User: The target is a CHRD domain-containing protein from Deinococcus, possibly just one domain of it, and the binder is a 90-residue minibinder.

Target sequence: MMKRNVVLGVVAASVLSACTMMGQPRTLAFKHNPTPADPMAAGTAMVMTKADGMVTTTLTLTGLTPGKTYASHYHAFGPDSNTDPCASNGPVTVGFPPFTADASGRGTTSVTNEMAKIAGDLGAYINVHHGDALSVVPVCAPIKMTKG

Starting binder: ETLAELFEEAVREALETGDPSAVFRRLARRPGPGEAARARGRAILVNVLIEARRDPELRRALRRVRRRARRSRRLRRFLRAVAREYREAR

Modelled complex:
């Protein structure tokens, strides 16, 4: 197996590496912060690593304020915690396109970027902010990621 | 077309017309009424500032924009508000 992988492995390891790097999508839940803002806000982040190593992340949110514009950002995990990404005060790394909640309080946004730009060594987290008051952060999704 | 190119086009149009809403329209792609359009425009420009930490071409574009914006008090005020919100995004 290993010696076959070394010789055919230039082509086969490239194919196998591409298949293994196209991992299953990860769906991660948003947790509500201790704030009265948007008390019913909830949702998921679906994280897909593509064969080329780019990462596409799609947010699907419910319980938002209809008609309100939201901003969302990745932050690197750390340094203020090594166990709770959402409490780790990491630097912002990658921003999502802003979105406006529809009449049902639903919103979605997506961003594609390199893993190395998204995450720190321990992973990342995603904050969703009010677009008119970025200090208001109703929900956060913790994401433990391995840097490639 | 890069984010730096879109940003420079938007600011050039705003300086030529005296109307900073051109920045919102170009970067938001879907200008809307009032407060929602302003929030989208600010959020997009915060994303530009995030990317500029890693993108020398975008940093050069931002320096050019800042120099051109010195002739417009309205645009300087807008860009200062964006910078403040960037710090708040942490």
């Amino acid at each position: 197996m290993m010696k076959r992988n070394v010789v055919l492995g230039v082509v086969a390891a490239s194919v196998l590496s591409a298949c293994t790097m196209m991992g299953q999508p990860r769906t991660l839940a948003f947790k509500h912060n201790p704030t009265p803002a948007d008390p019913m806000a909830a949702g998921t982040a679906m994280v897909m690593t593509k064969a080329d190593g780019m990462v596409t992340t799609t947010l699907t949110l419910t319980g938002l304020t209809p008609g309100k514009t939201y901003a969302s950002h990745y932050h690197a995990f750390g340094p203020d915690s090594n166990t709770d990404p959402c409490a780790s005060n990491g630097p912002v790394t990658v921003g999502f396109p802003p979105f406006t909640a529809d009449a049902s309080g639903r919103g979605t946004t997506s961003v594609t970027n390199e893993m190395a730009k998204i995450a720190g060594d321990l992973g990342a987290y995603i904050n969703v902010h009010h677009g008119d008051a970025l200090s208001v952060v109703p929900v956060c999704a913790p994401i433990k990621m391995t840097k490639g | 077309e890069t984010l730096a190119e879109l940003f420079e086009e938007a600011v050039r149009e705003a300086l030529e017309t005296g109307d900073p809403s051109a920045v919102f329209r170009r970067l938001a792609r879907r200008p809307g009424p009032g407060e929602a359009a302003r929030a989208r425009g600010r959020a997009i420009l915060v994303n530009v500032l995030i990317e500029a930490r890693r993108d020398p071409e975008l940093r050069r574009a931002l320096r050019r924009v800042r120099r051109r914006a010195r002739r417009s008090r309205r645009l300087r005020r807008f860009l200062r508000a964006v910078a403040r919100e960037y710090r708040e995004a942490r």

What is the site like?

Advisor: It is a surface of strands and loops, including the target's stretch from Val92 to Thr100, and the binder meets it mainly with its third helix. All structures and binding effects here come from evaluating computer models, not from measurement.

User: Each round is compared with the template, the best design so far. Round one is Ala39Ile+Arg40Ile+Glu51Leu+Arg90Tyr. Ala39 rests against target Thr69 and Gly131, and Arg40 against Pro98, while Glu51 and terminal Arg90 only graze the target. Is binding predicted to drop?

Advisor: Yes, sharply, and the model cannot place the binder reliably. Added bulk at position 39 may contribute, but the four effects cannot be separated.

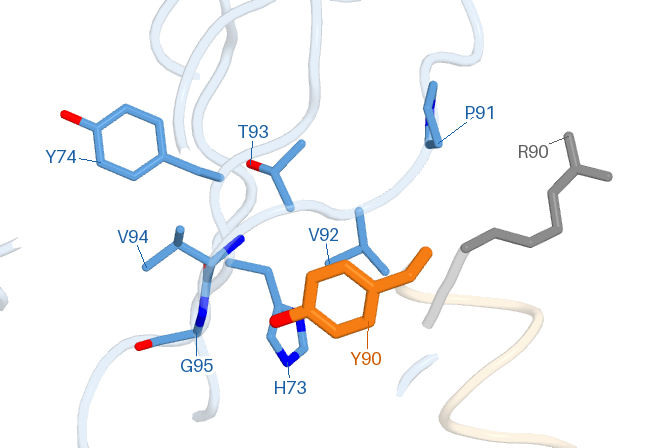
Arg90Tyr, overlaid on the earlier pose near target His73 and Val92, with the old side chain gray, the new one orange and target residues blue. In every panel, a dashed line is a polar contact in that particular model; the discussion ignores those that don't recur across predictions.

User: Binder Arg53, on the third helix, lies against target Val92 and hydrogen-bonds to its backbone. How does Arg53Met compare with the template?

Advisor: It is predicted to bind more weakly. Met53 makes no lasting contact, and its lack of a side-chain hydrogen-bond donor may be why.

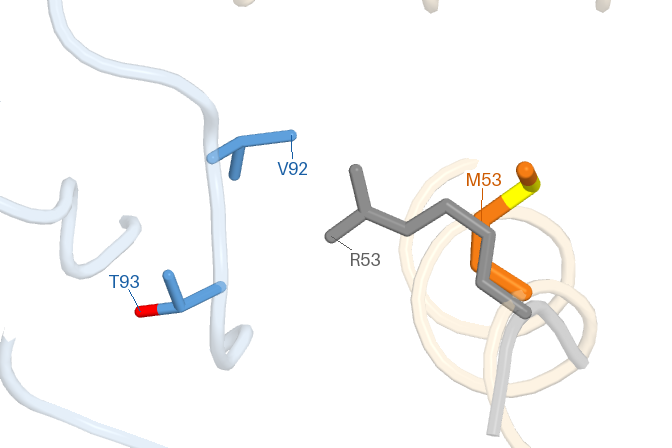
Arg53Met beside target Val92 and Thr93.

User: Neighbouring Arg54 hydrogen-bonds to the target's Thr93 backbone and presses against the similarly charged Lys117. Is Arg54Ile deleterious?

Advisor: Yes, severely so in the prediction, with no dependable pose. Isoleucine removes the charge conflict but also the hydrogen bond, and may suit these polar surroundings poorly.

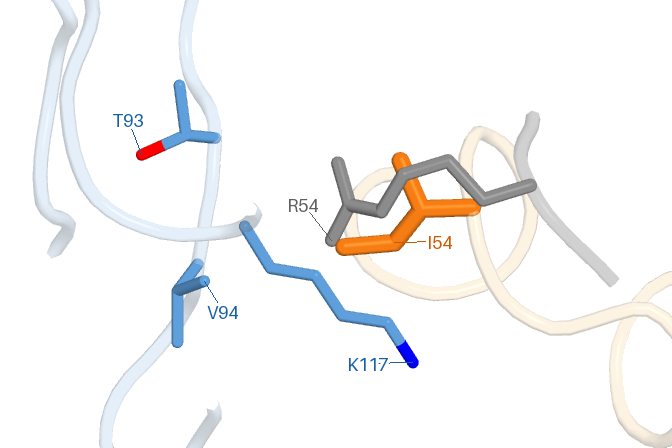
Arg54Ile near target Thr93, Val94 and Lys117.

User: Can you tell me whether Ala39Trp damages the interface? That is the helix alanine against target Thr69 and Gly131.

Advisor: Predicted binding suffers badly, and the binder's placement becomes uncertain. The helix probably lies too close to the target here to admit an indole ring.

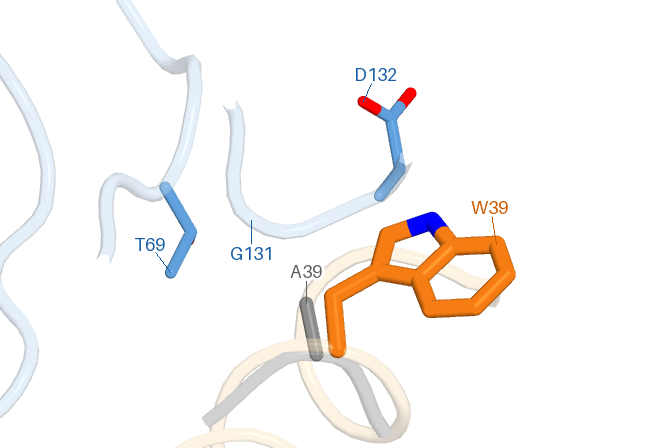
Ala39Trp near target Thr69, Gly131 and Asp132.

User: Rate Arg54Leu for affinity, again replacing the arginine that touches target Thr93 and Lys117.

Advisor: Negative, by prediction, though less so than isoleucine. No reliable pose emerges. Both results suggest that a purely hydrocarbon side chain is a poor partner for backbone groups and a lysine.

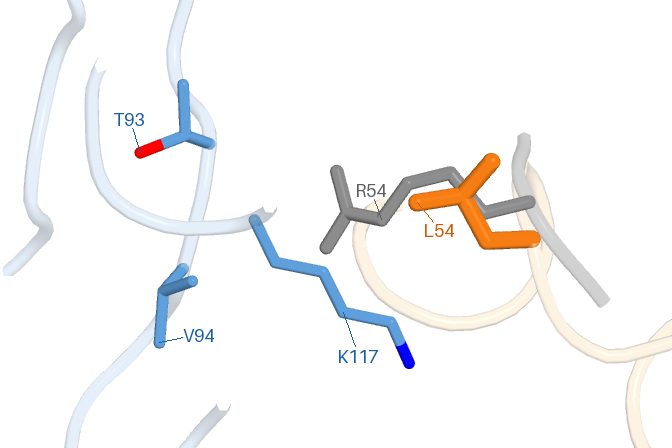
Arg54Leu near target Thr93, Val94 and Lys117.

User: Binder Ala43, in the middle of the contact helix, sits against target Pro98. Does binding rise after Ala43Phe?

Advisor: No, it is predicted to fall steeply, leaving no trustworthy pose. As at position 39, a large ring likely stops the helix from settling against the target.

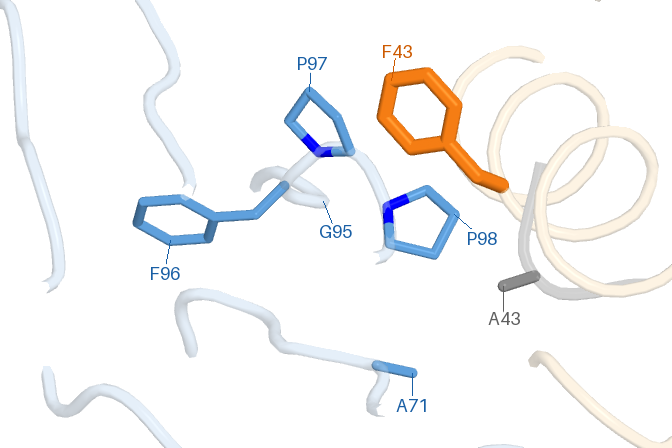
Ala43Phe near target Phe96, Pro97 and Pro98.

User: Ala89, in the binder's tail, just brushes target His73, His75, His129 and Leu134. Assume Ala89Leu is introduced. Is binding predicted to drop?

Advisor: No, it is predicted to rise. Leu89 nestles against target His73, Val92 and Leu134, apparently filling a partly hydrophobic space that alanine is too short to occupy. This variant becomes the template.

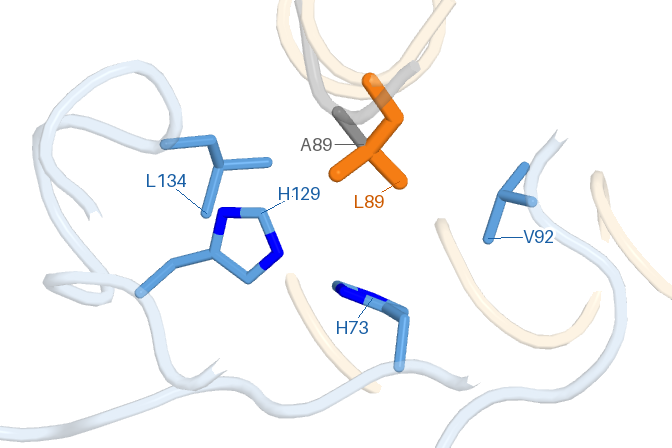
Ala89Leu among target His73, Val92, His129 and Leu134.

User: Describe how Arg53Gln binds compared with this template. The arginine contacts target Val92 and bonds to its backbone.

Advisor: Predicted binding is about the same, so the template stays. Gln53 only skims Val92, while binder Ile50 picks up target Val94. That extra packing, or glutamine's polarity, may explain why it fares better than methionine.

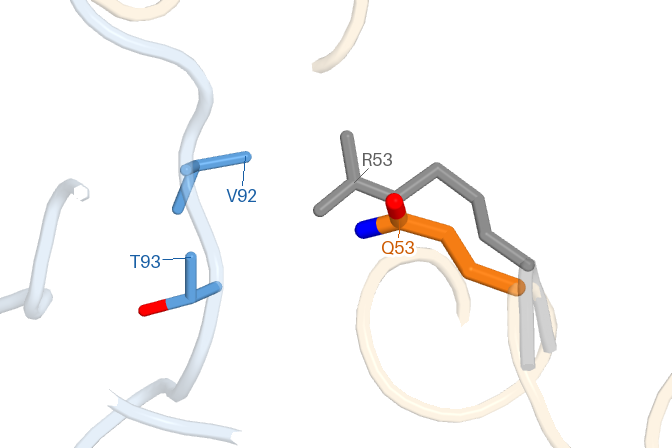
Arg53Gln beside target Val92 and Thr93.

User: Next is Phe7Leu+Ala36Asn+Arg53Gln+Arg54Thr. Phe7, in the first helix, has no stable target contact, and loop residue Ala36 bonds through its backbone to target Thr69. The arginines bond to the Val92 and Thr93 backbones, with Arg54 also against Lys117. Is the set deleterious?

Advisor: No, it is predicted to be advantageous, and all four carry forward. Leu7 stays off the interface, Asn36 grazes Thr69, Gln53 bonds to the Val92 backbone, and Thr54 touches and hydrogen-bonds to Lys117. Binder Ile50 gains target His73 and Val94, and Arg90's backbone bonds to target Asn127. Removing positive charge near Lys117 while staying polar plausibly helps, but no single substitution can take the credit.

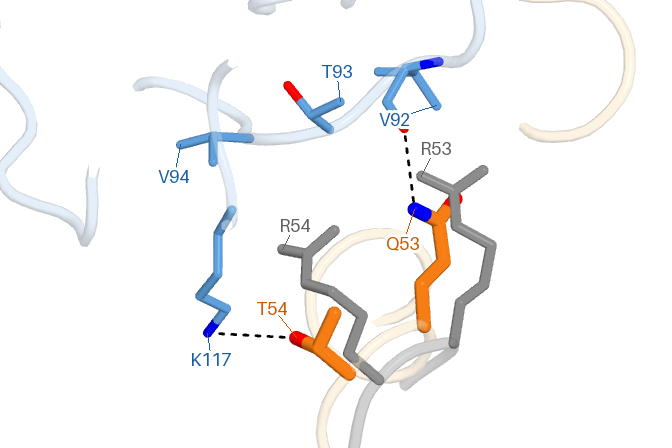
Arg54Thr and Arg53Gln near target Val92, Thr93 and Lys117.

User: Does Gly34Asn+Glu35Asp+Ile50Leu+Arg90Val damage the interface? In the binder's loop, Gly34 brushes target Gly67 and Glu35 bonds to Thr100. Ile50 covers target His73, Val92, Thr93 and Val94, and Arg90's backbone bonds to His75 and Asn127.

Advisor: Yes, predicted binding suffers greatly. Asn34 still brushes Gly67, but Asp35 loses Thr100, Leu50 keeps only Val92, and Val90 hardly reaches Val92. Binder Gln53 also loses its hydrogen bond. Binder Arg40 gains one to target Thr100, which seemingly cannot offset such scattered losses.

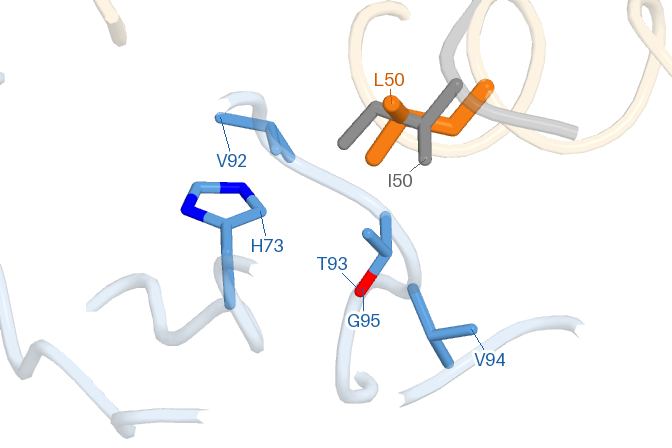
Ile50Leu near target His73 and Val92 through Gly95.

User: Pro31 sits in a binder loop with no persistent target contact. Rate Pro31Phe for affinity.

Advisor: Null, according to the prediction, probably because Phe31 does not engage the target either. Binder Asn36 gains bonds to target Gly67 and Thr69, and binder Tyr86 meets Val92, without a net benefit. The proline stays.

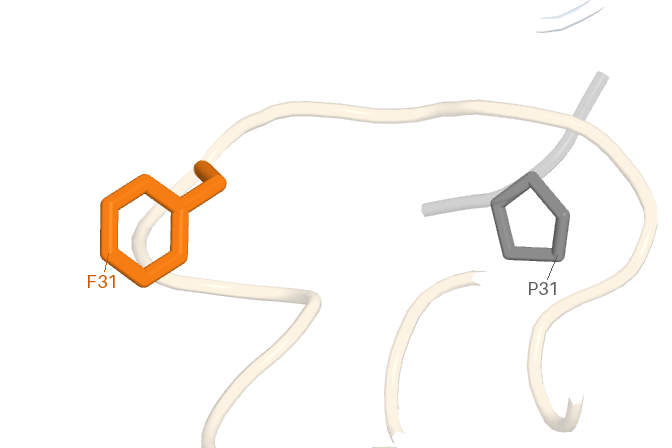
Pro31Phe, with the old binder overlaid on the new pose and no target residue near enough to draw.

User: Glu85, on the binder's fifth helix, leans on target Leu134. Determine whether binding rises after Glu85Gln.

Advisor: No, it is predicted to stay flat, and the glutamate remains. Gln85 keeps Leu134 and bonds to the target's Gly131 backbone, but binder Thr54 loses Lys117 and Leu89 loses Leu134. These shifts may cancel, and the charge itself seems dispensable.

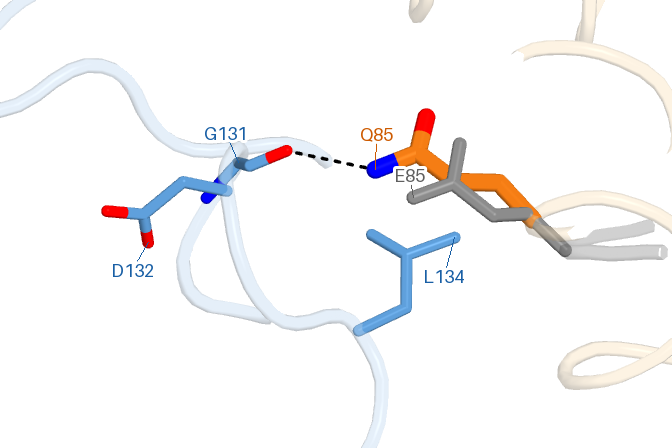
Glu85Gln near target Gly131, Asp132 and Leu134.

User: Binder Leu89 fits against target His73, Val92 and Leu134. With Leu89Ile, is binding predicted to drop?

Advisor: No, it is predicted to stay level. Ile89 touches the same three residues, suggesting that hydrophobic volume matters more here than branching. Leucine is kept.

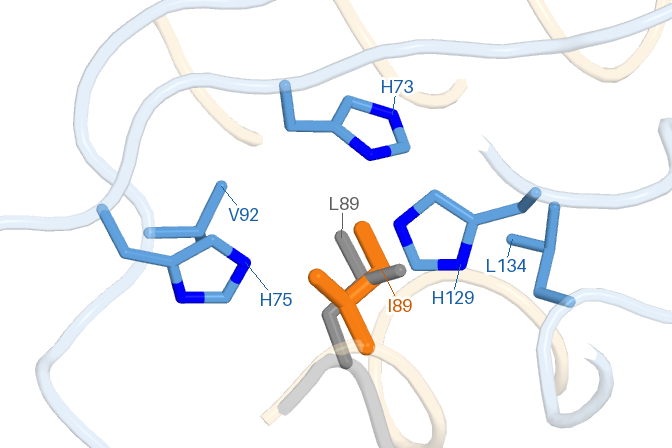
Leu89Ile among target His73, Val92 and Leu134.

User: In the template, Glu51 on the third helix forms a salt bridge with target Lys117. How does Glu51Asp compare?

Advisor: It is predicted to bind about as well and is not adopted. The shorter Asp51 has no consistent contact, so the bridge probably contributes little, as is common for solvent-exposed charge pairs.

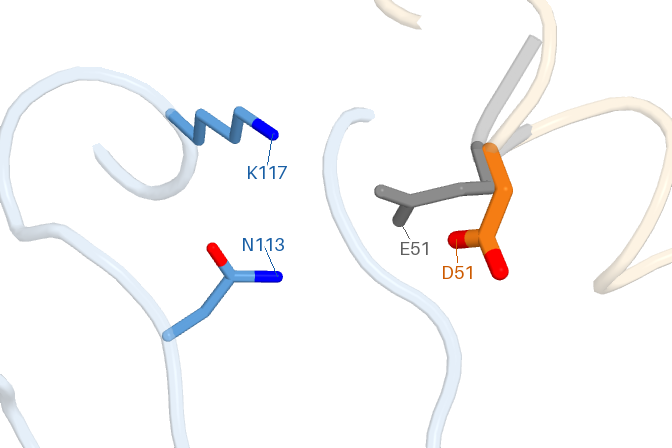
Glu51Asp near target Asn113 and Lys117.

User: Is Ile50Leu deleterious on its own? The isoleucine spans target His73, Val92, Thr93 and Val94.

Advisor: Yes, it is predicted to be. Leu50 retains only the two valines, and binder Gln53 again loses its bond to Val92, though Ala39 gains contact with target Gly131. Isoleucine's branch close to the backbone likely fits this surface better. The loss is smaller than in round ten, so the other substitutions there probably cost something too.

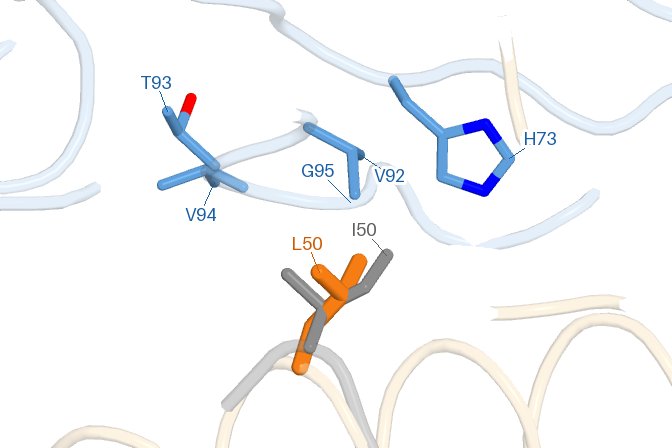
Ile50Leu alone, near target His73, Val92, Thr93 and Val94.

User: Arg40, on the third helix, lies against target Pro98 and bonds to its backbone. Can you tell me whether Arg40Glu damages the interface?

Advisor: It is predicted to benefit binding, and it joins the template. Glu40 rests on target Thr69 and hydrogen-bonds to Thr100. Binder Asn36 now bonds to Thr69 and the Gly67 backbone, while Thr54 lets go of Lys117. A carboxylate is a good acceptor for a threonine hydroxyl, and the shorter side chain may let the nearby binder loop settle closer.

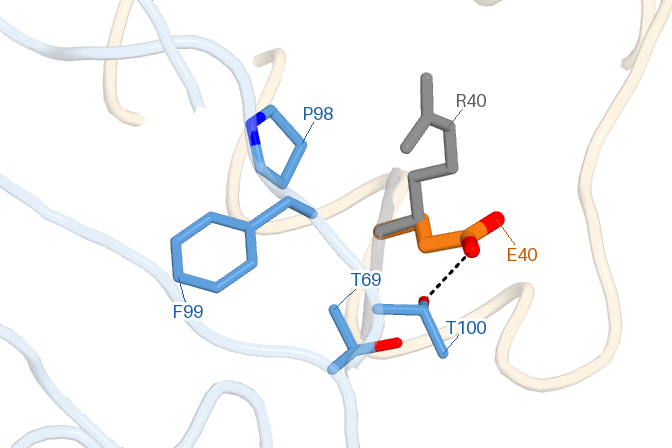
Arg40Glu near target Thr69, Pro98 and Thr100.

User: Which design is best overall?

Advisor: The one carrying Phe7Leu+Ala36Asn+Arg40Glu+Arg53Gln+Arg54Thr+Ala89Leu. It is predicted to bind far better than the start, with a confidently modelled interface.

Final binder: ETLAELLEEAVREALETGDPSAVFRRLARRPGPGENARAEGRAILVNVLIEAQTDPELRRALRRVRRRARRSRRLRRFLRAVAREYRELR

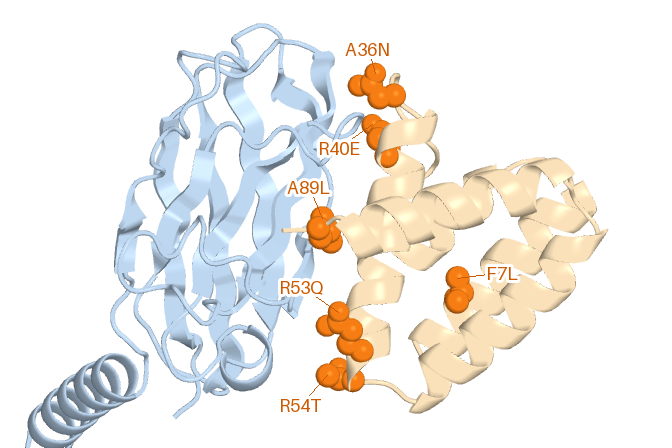
The whole final complex, with the target pale blue, the binder pale orange and side chains that differ from the start as orange spheres.

User: What does this target want from a binder?

Advisor: The predictions favor a close-lying helix, with small residues at binder 39 and 43 against target Thr69, Gly131 and Pro98. Binder Ile44 on Pro98 and Asn47 bonding to the Phe96 backbone also support the interface, though neither is varied. Hydrophobic packing comes from isoleucine at binder 50, across target His73 and Val92 to Val94, and leucine or isoleucine at 89, against His73, Val92 and Leu134.

Around these, the predictions favor polar side chains: glutamate at binder 40 for target Thr100, and glutamine or arginine at 53 for the Val92 backbone. Asn36 and Thr54 are supported only as part of a group, and positions 31, 51 and 85 tolerate the changes tried. The predictions argue against aromatic bulk at 39 or 43, leucine at 50, methionine at 53, and leucine or isoleucine at 54.